# Fitting a nanobody to a Cytophagales peroxiredoxin

How can one binder suit a surface where nonpolar side chains, exposed backbone and charges lie close together? It must cover the greasy parts while giving a partner to the polar groups it buries. That is the problem posed by this site on a peroxiredoxin family protein from Cytophagales, shown here as what may be a single domain.

Target: MLADKRKITIHRRGQANVDGQTIQLSELKGKYTLIEFWASWCGPCRAFNPELVELYNDQGFEILGVSLDSNKEKWEKAIEKDGLTWPNVSDLKGDNNEAAMIYGVRDIPDNFLIDENGIIIDRFIRGEKLQMRLKQLFNEKDGL

Starting nanobody: EVQLVESGGGLVQAGGSLRLSCVASGITLSTNITAWYRQPPGNERDWVATIYRDRTYIADSVKGRFTVSRDNAKNTLYLQMNSLEPEDTATYYCWDVNDNIWGQGTLVTVSS

A model of the two together, with the target as the first chain:
Amino acid sequence: MLADKRKITIHRRGQANVDGQTIQLSELKGKYTLIEFWASWCGPCRAFNPELVELYNDQGFEILGVSLDSNKEKWEKAIEKDGLTWPNVSDLKGDNNEAAMIYGVRDIPDNFLIDENGIIIDRFIRGEKLQMRLKQLFNEKDGL
Amino acid sequence: EVQLVESGGGLVQAGGSLRLSCVASGITLSTNITAWYRQPPGNERDWVATIYRDRTYIADSVKGRFTVSRDNAKNTLYLQMNSLEPEDTATYYCWDVNDNIWGQGTLVTVSS
Repeated sequence: MLADKRKITIHRRGQANVDGQTIQLSELKGKYTLIEFWASWCGPCRAFNPELVELYNDQGFEILGVSLDSNKEKWEKAIEKDGLTWPNVSDLKGDNNEAAMIYGVRDIPDNFLIDENGIIIDRFIRGEKLQMRLKQLFNEKDGL
Repeated sequence: EVQLVESGGGLVQAGGSLRLSCVASGITLSTNITAWYRQPPGNERDWVATIYRDRTYIADSVKGRFTVSRDNAKNTLYLQMNSLEPEDTATYYCWDVNDNIWGQGTLVTVSS
């Protein structure tokens, strides 16, 4: 696996959730976190969300959703409709989302899997590959 | 080798129709999220349509005019484009989202 070993620091002041509360990535304390870049208008993102919800409920990993929405109401409705219970943030700048620009996210969905130190250990990982990767990582952690 | 190959693009008059095809080899489309995107000249890629299992998703800008479908026996994704407008002029790409595989694109030009 040729994973990007950079440390993610999203970024300076974080981005706000739908309630206006700023969440910085550095505040998440899980063993593994998936940073999921998505938007309410992104069909493939929406198609993927139910499977991601199922995996989230079955596995002990964290998710931080970063939305490229520019319309707060559409973003909120999509979170509710798709059952996204994990922290979800946006700066509501659409394609100019600062986190997306800093980490080179052009097309969504896109994501980064990071470890407890914020180190990127996978990029663009989803579906069965994500499920298998998480099982592997939790087994390695337990055996060490 | 994993490939997605689009075809069916060309020049068409406004109001006309085209059907694009995306033939997959090395992967199975029926189990993946697969999508059509388009890139208008000088612009960024825009999402057009997605199919996953029995569900389809269509962008608001083309809803009612475009439909997406898949033929599992031929491992082929289709985009039916009706009532074409000059604003639909773009290179159309298929994308296997699960494996992050893009096709090379097929150009659609809609003249007024």

All structures and outcomes here are model predictions, not experimental findings. Numbering runs sequentially along each chain, without an antibody scheme.

The site spans the target's helical stretch from G43 to E54, loop residues including D107 to P109 and F124, and nearby D110 and K129. Each candidate edits the baseline, the best nanobody so far. Edited positions always belong to the binder, and the residues they touch to the target.

## A35M, T50W and N98Q

Framework A35 grazes target P44, CDR2's T50 rests on G43 and P44, and CDR3's N98 brushes F48, F124 and R126. What happens when all three grow?

The modelled interface deteriorates sharply, leaving no reliable pose. Crowding around P44 is plausible, but no single edit can be blamed.

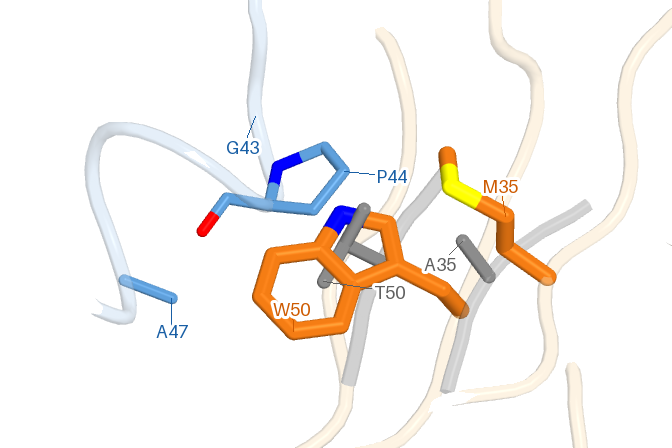
T50W and A35M near G43, P44 and A47, with old side chains gray, new ones orange and target residues blue. These views use one predicted model apiece and draw its polar contacts as dashes; the text goes by what most predictions agree on, which may be fewer bonds.

## A35G

A35 makes only glancing contact with target P44. Does its methyl group matter?

Removing it brings a large predicted loss and no dependable pose. So faint a contact hardly explains this; glycine may loosen the nanobody's own backbone.

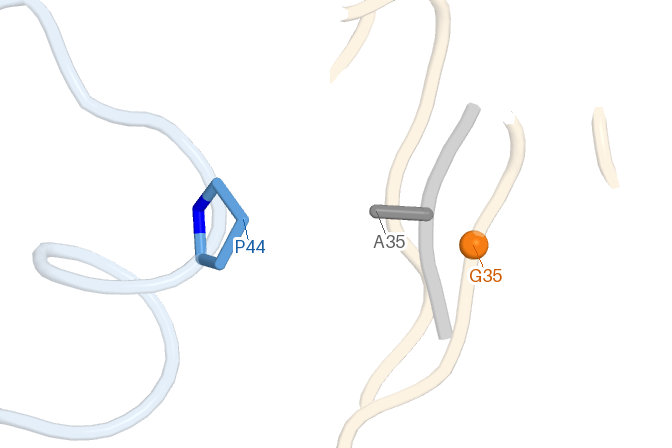
A35G beside target P44.

## R55Q and N100R

R55 in CDR2 has no stable partner, while N100 in CDR3 lies against target F124. What does moving an arginine between loops do?

This candidate is predicted to bind much more tightly and becomes the baseline. R100 keeps F124 and hydrogen-bonds to the backbone of D107 and P109, while Q55 stays unengaged. Elsewhere, binder Y52 gains F48, and Y37 loses its hydrogen bond to I108. Arginine's reach and hydrogen-bond donors probably suit this loop's carbonyls, though the edits are not tested separately.

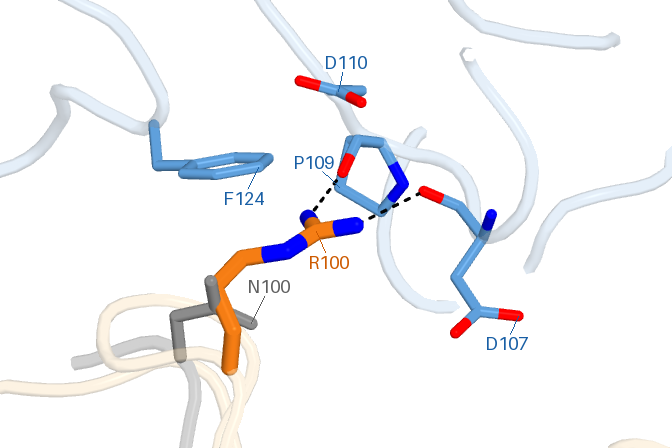
N100R with target D107, P109, D110 and F124.

## I33F, A35G and R100Y

I33 in CDR1 covers target P44 and F48, A35 skims P44, and R100 holds the D107 and P109 backbone beside F124. How do two aromatics and a glycine fare?

Predicted binding is greatly reduced, with no trustworthy pose. A35G was already damaging alone, so the aromatics cannot be judged.

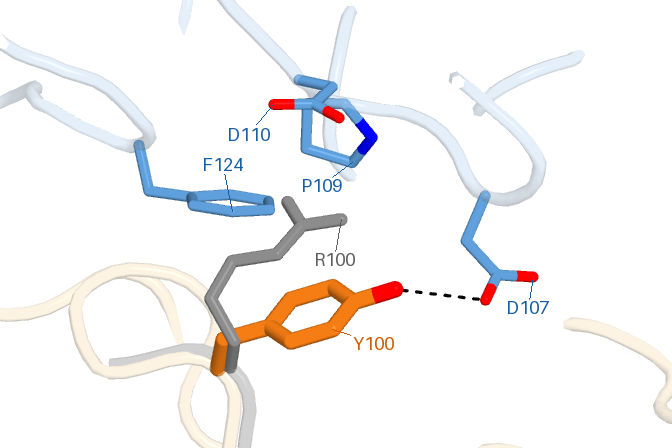
R100Y with target D107, P109, D110 and F124.

## Y52F, Y57L and R100L

In CDR2, Y52 contacts target A47, F48 and E51, hydrogen-bonding to the last, and Y57 leans on A47. R100 bonds to the loop backbone. Can nonpolar side chains serve instead?

The result is a far poorer predicted binder with no settled pose. Neither F52 nor L100 can supply the earlier hydrogen bonds, a likely but unisolated cause.

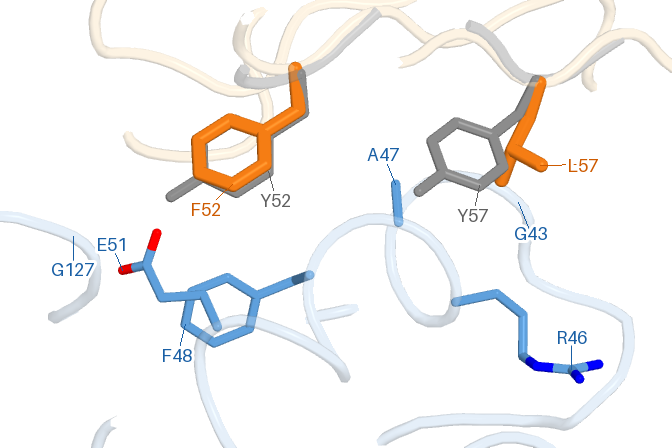
Y52F and Y57L laid onto the baseline's pose, near target G43, R46, A47, F48 and E51.

## T56I and D99N

Neither T56 in CDR2 nor D99 in CDR3 touches the target consistently in this baseline. Are they free to change?

A large predicted loss follows, and the pose becomes uncertain. The baseline's contacts do not explain it, although D99 pairs with target K129 in the starting design.

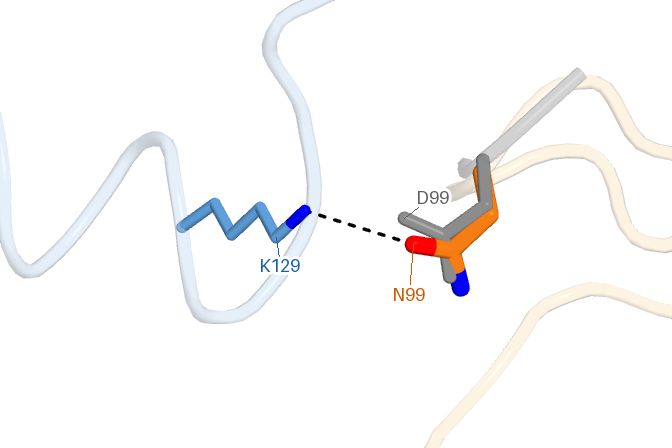
D99N near target K129.

## Y52N

Y52 sits against target A47, F48 and E51 and hydrogen-bonds to E51. Can a small amide take over?

Here the modelled interface deteriorates badly and no pose is convincing. Asparagine can donate a hydrogen bond, but this baseline may depend on the ring's packing or reach.

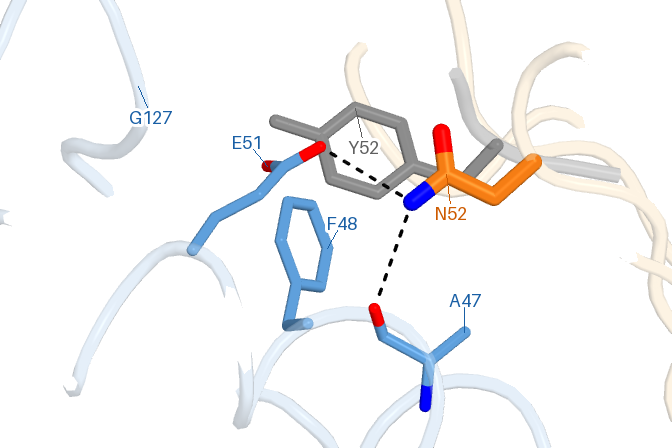
Y52N with target A47, F48, E51 and G127.

## Y52N and R53K

Next to Y52 and its contacts with target A47, F48 and E51, R53 forms a salt bridge to E51. What if both change?

Predicted binding again drops steeply, without a credible pose. Y52N alone does as much, so this says little about lysine.

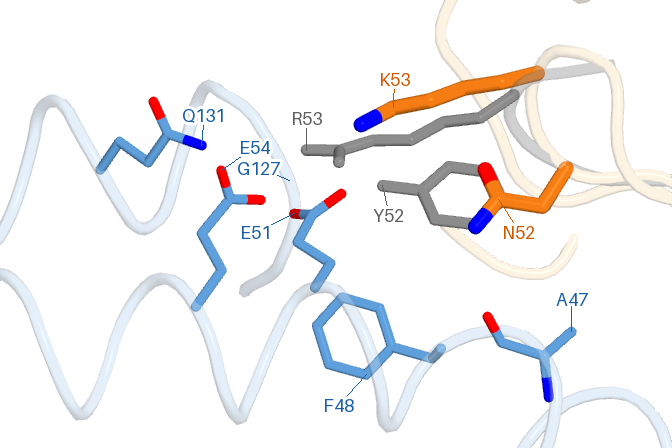
Y52N and R53K laid onto the baseline's pose, near target A47, F48, E51 and E54.

## D99N

D99 has no persistent partner in the baseline. What does neutralizing it alone do?

The candidate is predicted to bind far more weakly and finds no reliable pose. T56I is therefore not needed for the earlier loss. The charge may attract target K129 or help shape CDR3, but the contacts cannot decide.

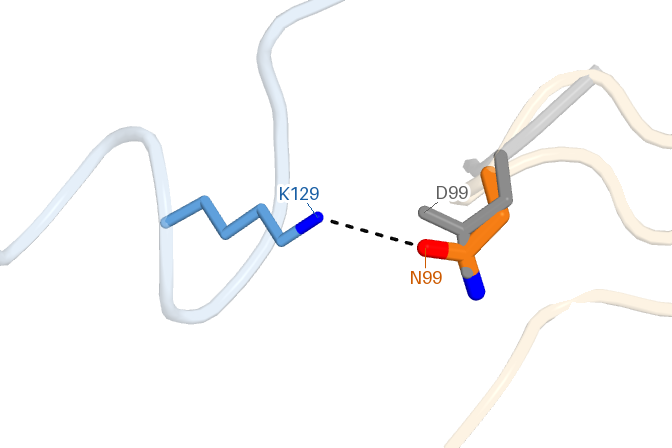
D99N near target K129.

## I33L and R53K

I33 covers target P44 and F48, and R53 pairs with E51. Do close chemical relatives make a difference?

Predicted binding is essentially unchanged, and the baseline stays. L33 keeps its partners and adds A47, while K53 preserves the salt bridge. Nonpolar bulk at 33 and positive charge at 53 seem sufficient here.

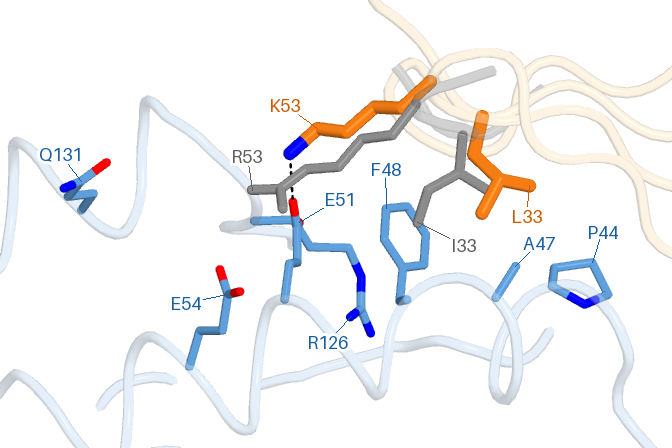
I33L and R53K with target P44, A47, F48, E51 and E54.

## I33L, T50A and Y57E

I33 lies on target P44 and F48, T50 on P44, and Y57 on A47. What comes of reshaping this face against the helix?

The modelled interface improves, and all three edits enter the baseline. L33 adds P109, A50 keeps P44, and E57 lies along G43, R46 and A47. Binder W47 gains a hydrogen bond to the W41 backbone, and R100 a salt bridge to D110. Smaller side chains may let the helix settle closer, and glutamate may suit the positive R46, but the credit is shared.

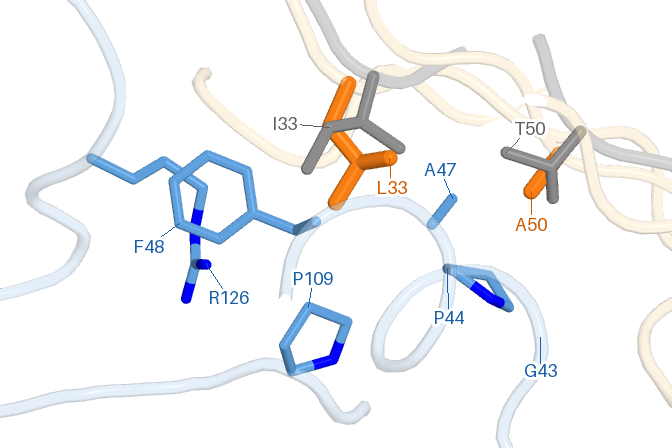
I33L and T50A with target G43, P44, A47, F48 and P109.

## A35R, R53K and V97L

A35 just reaches target P44, R53 pairs with E51, and CDR3's V97 rests on P109. How is this trio received?

It is a much poorer predicted binder, lacking a dependable pose. R53K was tolerated earlier, so suspicion falls on added bulk near the prolines, especially the charged R35.

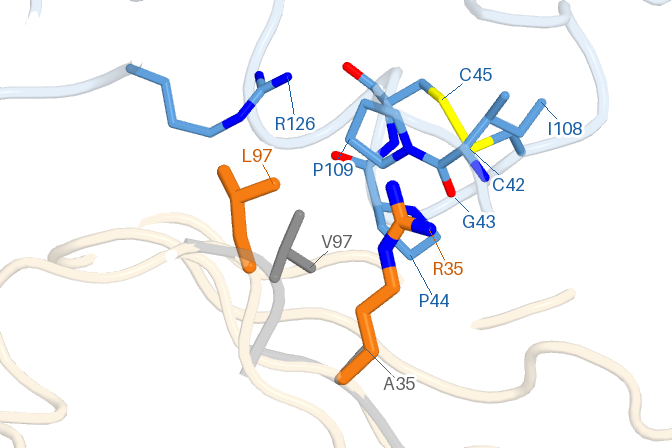
V97L and A35R laid onto the baseline's pose, near target C42, P44, I108 and P109.

## Y52N

Y52 now lies against target F48 and E51, without its former hydrogen bond. What does asparagine do in this setting?

This time there is a predicted gain, and N52 joins the baseline. It touches A47 and hydrogen-bonds to E51, while binder R53 adds a salt bridge to E54. The edits at 33, 50 and 57 have probably shifted the fit enough for a short donor to replace the ring.

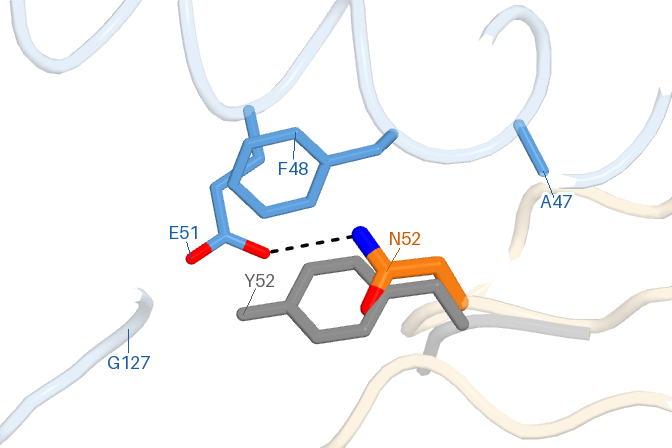
Y52N with target A47, F48, E51 and G127.

## L33S, D99S and R100K

L33 covers target P44, F48 and P109, and D99 now pairs with K129. R100 engages D110, F124 and the loop backbone. Will two serines and a lysine do?

Predicted binding falls heavily, with no clear pose. Nonpolar cover, an acidic charge and arginine's branched head vanish together, and any could matter.

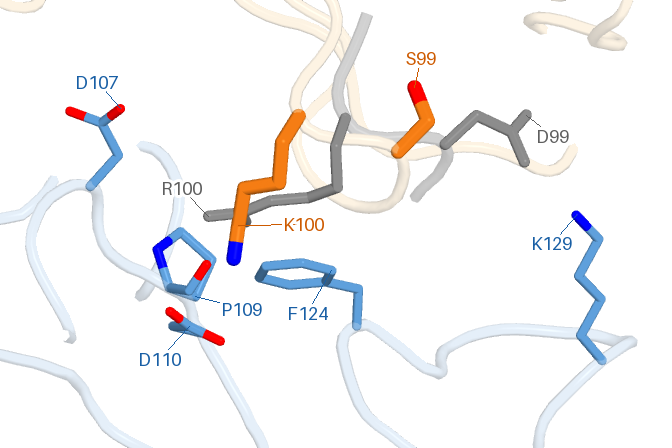
R100K and D99S laid onto the baseline's pose, near target D107, P109, D110, F124 and K129.

## R100L

R100 bonds to the target's D107 and P109 backbone, pairs with D110 and lies on F124. Is a nonpolar side chain enough?

This single edit causes a large predicted loss and leaves the pose unresolved. Leucine could cover F124 but offers nothing to the carbonyls or D110, suggesting that arginine's polar head matters.

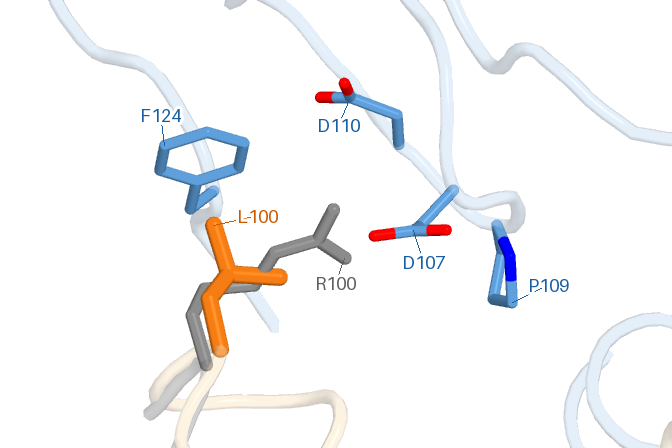
R100L laid onto the baseline's pose, near target D107, P109, D110 and F124.

## R53E, E57T and R100P

R53 pairs with target E51 and E54, E57 lines G43, R46 and A47, and R100 engages the loop and D110. What follows from changing all three charges?

The modelled interface deteriorates severely, with no reliable pose. E53 would face like charges, and proline lacks arginine's donors, though these effects cannot be separated.

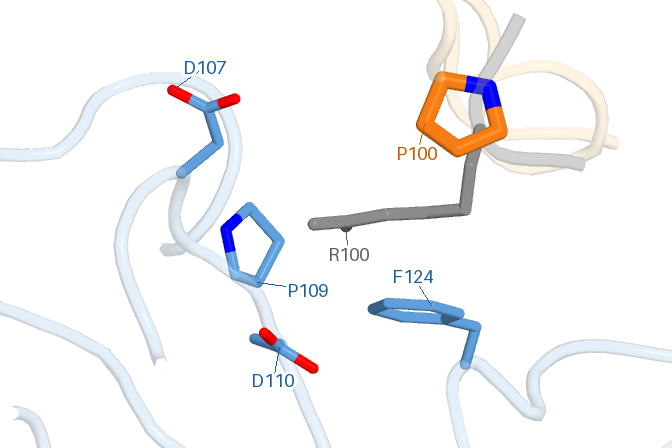
R100P laid onto the baseline's pose, near target D107, P109, D110 and F124.

## What this target wants

The best design carries I33L, T50A, Y52N, R55Q, Y57E and N100R. It is a far better predicted binder than the start, with a confidently modelled interface.

Best design: EVQLVESGGGLVQAGGSLRLSCVASGITLSTNLTAWYRQPPGNERDWVAAINRDQTEIADSVKGRFTVSRDNAKNTLYLQMNSLEPEDTATYYCWDVNDRIWGQGTLVTVSS

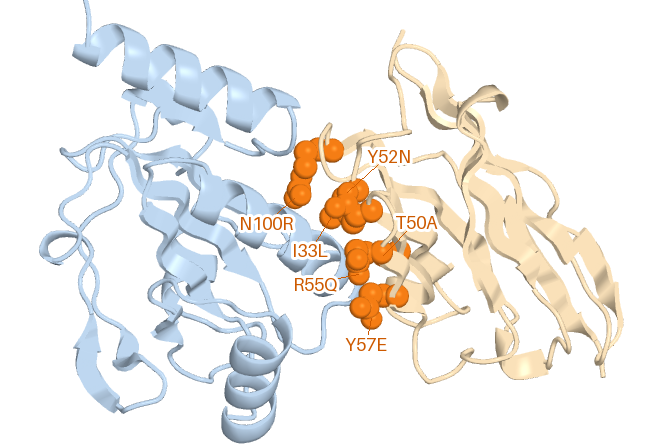
The final complex, with the target pale blue, the binder pale orange and changed side chains as orange spheres.

The predictions favor nonpolar cover over the target's P44, F48 and I108 to P109, supplied by binder L33, Y37, W47, A50, W95 and V97. Around it they favor matched polar groups: arginine at binder 100 for the loop backbone and D110, aspartate at 99 near K129, and a positive residue at 53 for the helix's glutamates. Binder 52 suits a donor for E51, with asparagine preferred only alongside L33, A50 and E57.

They disfavor glycine at 35, asparagine at 99 and leucine at 100. Less certainly, they also disfavor extra bulk at 35, 50 or 97 and an acid at 53.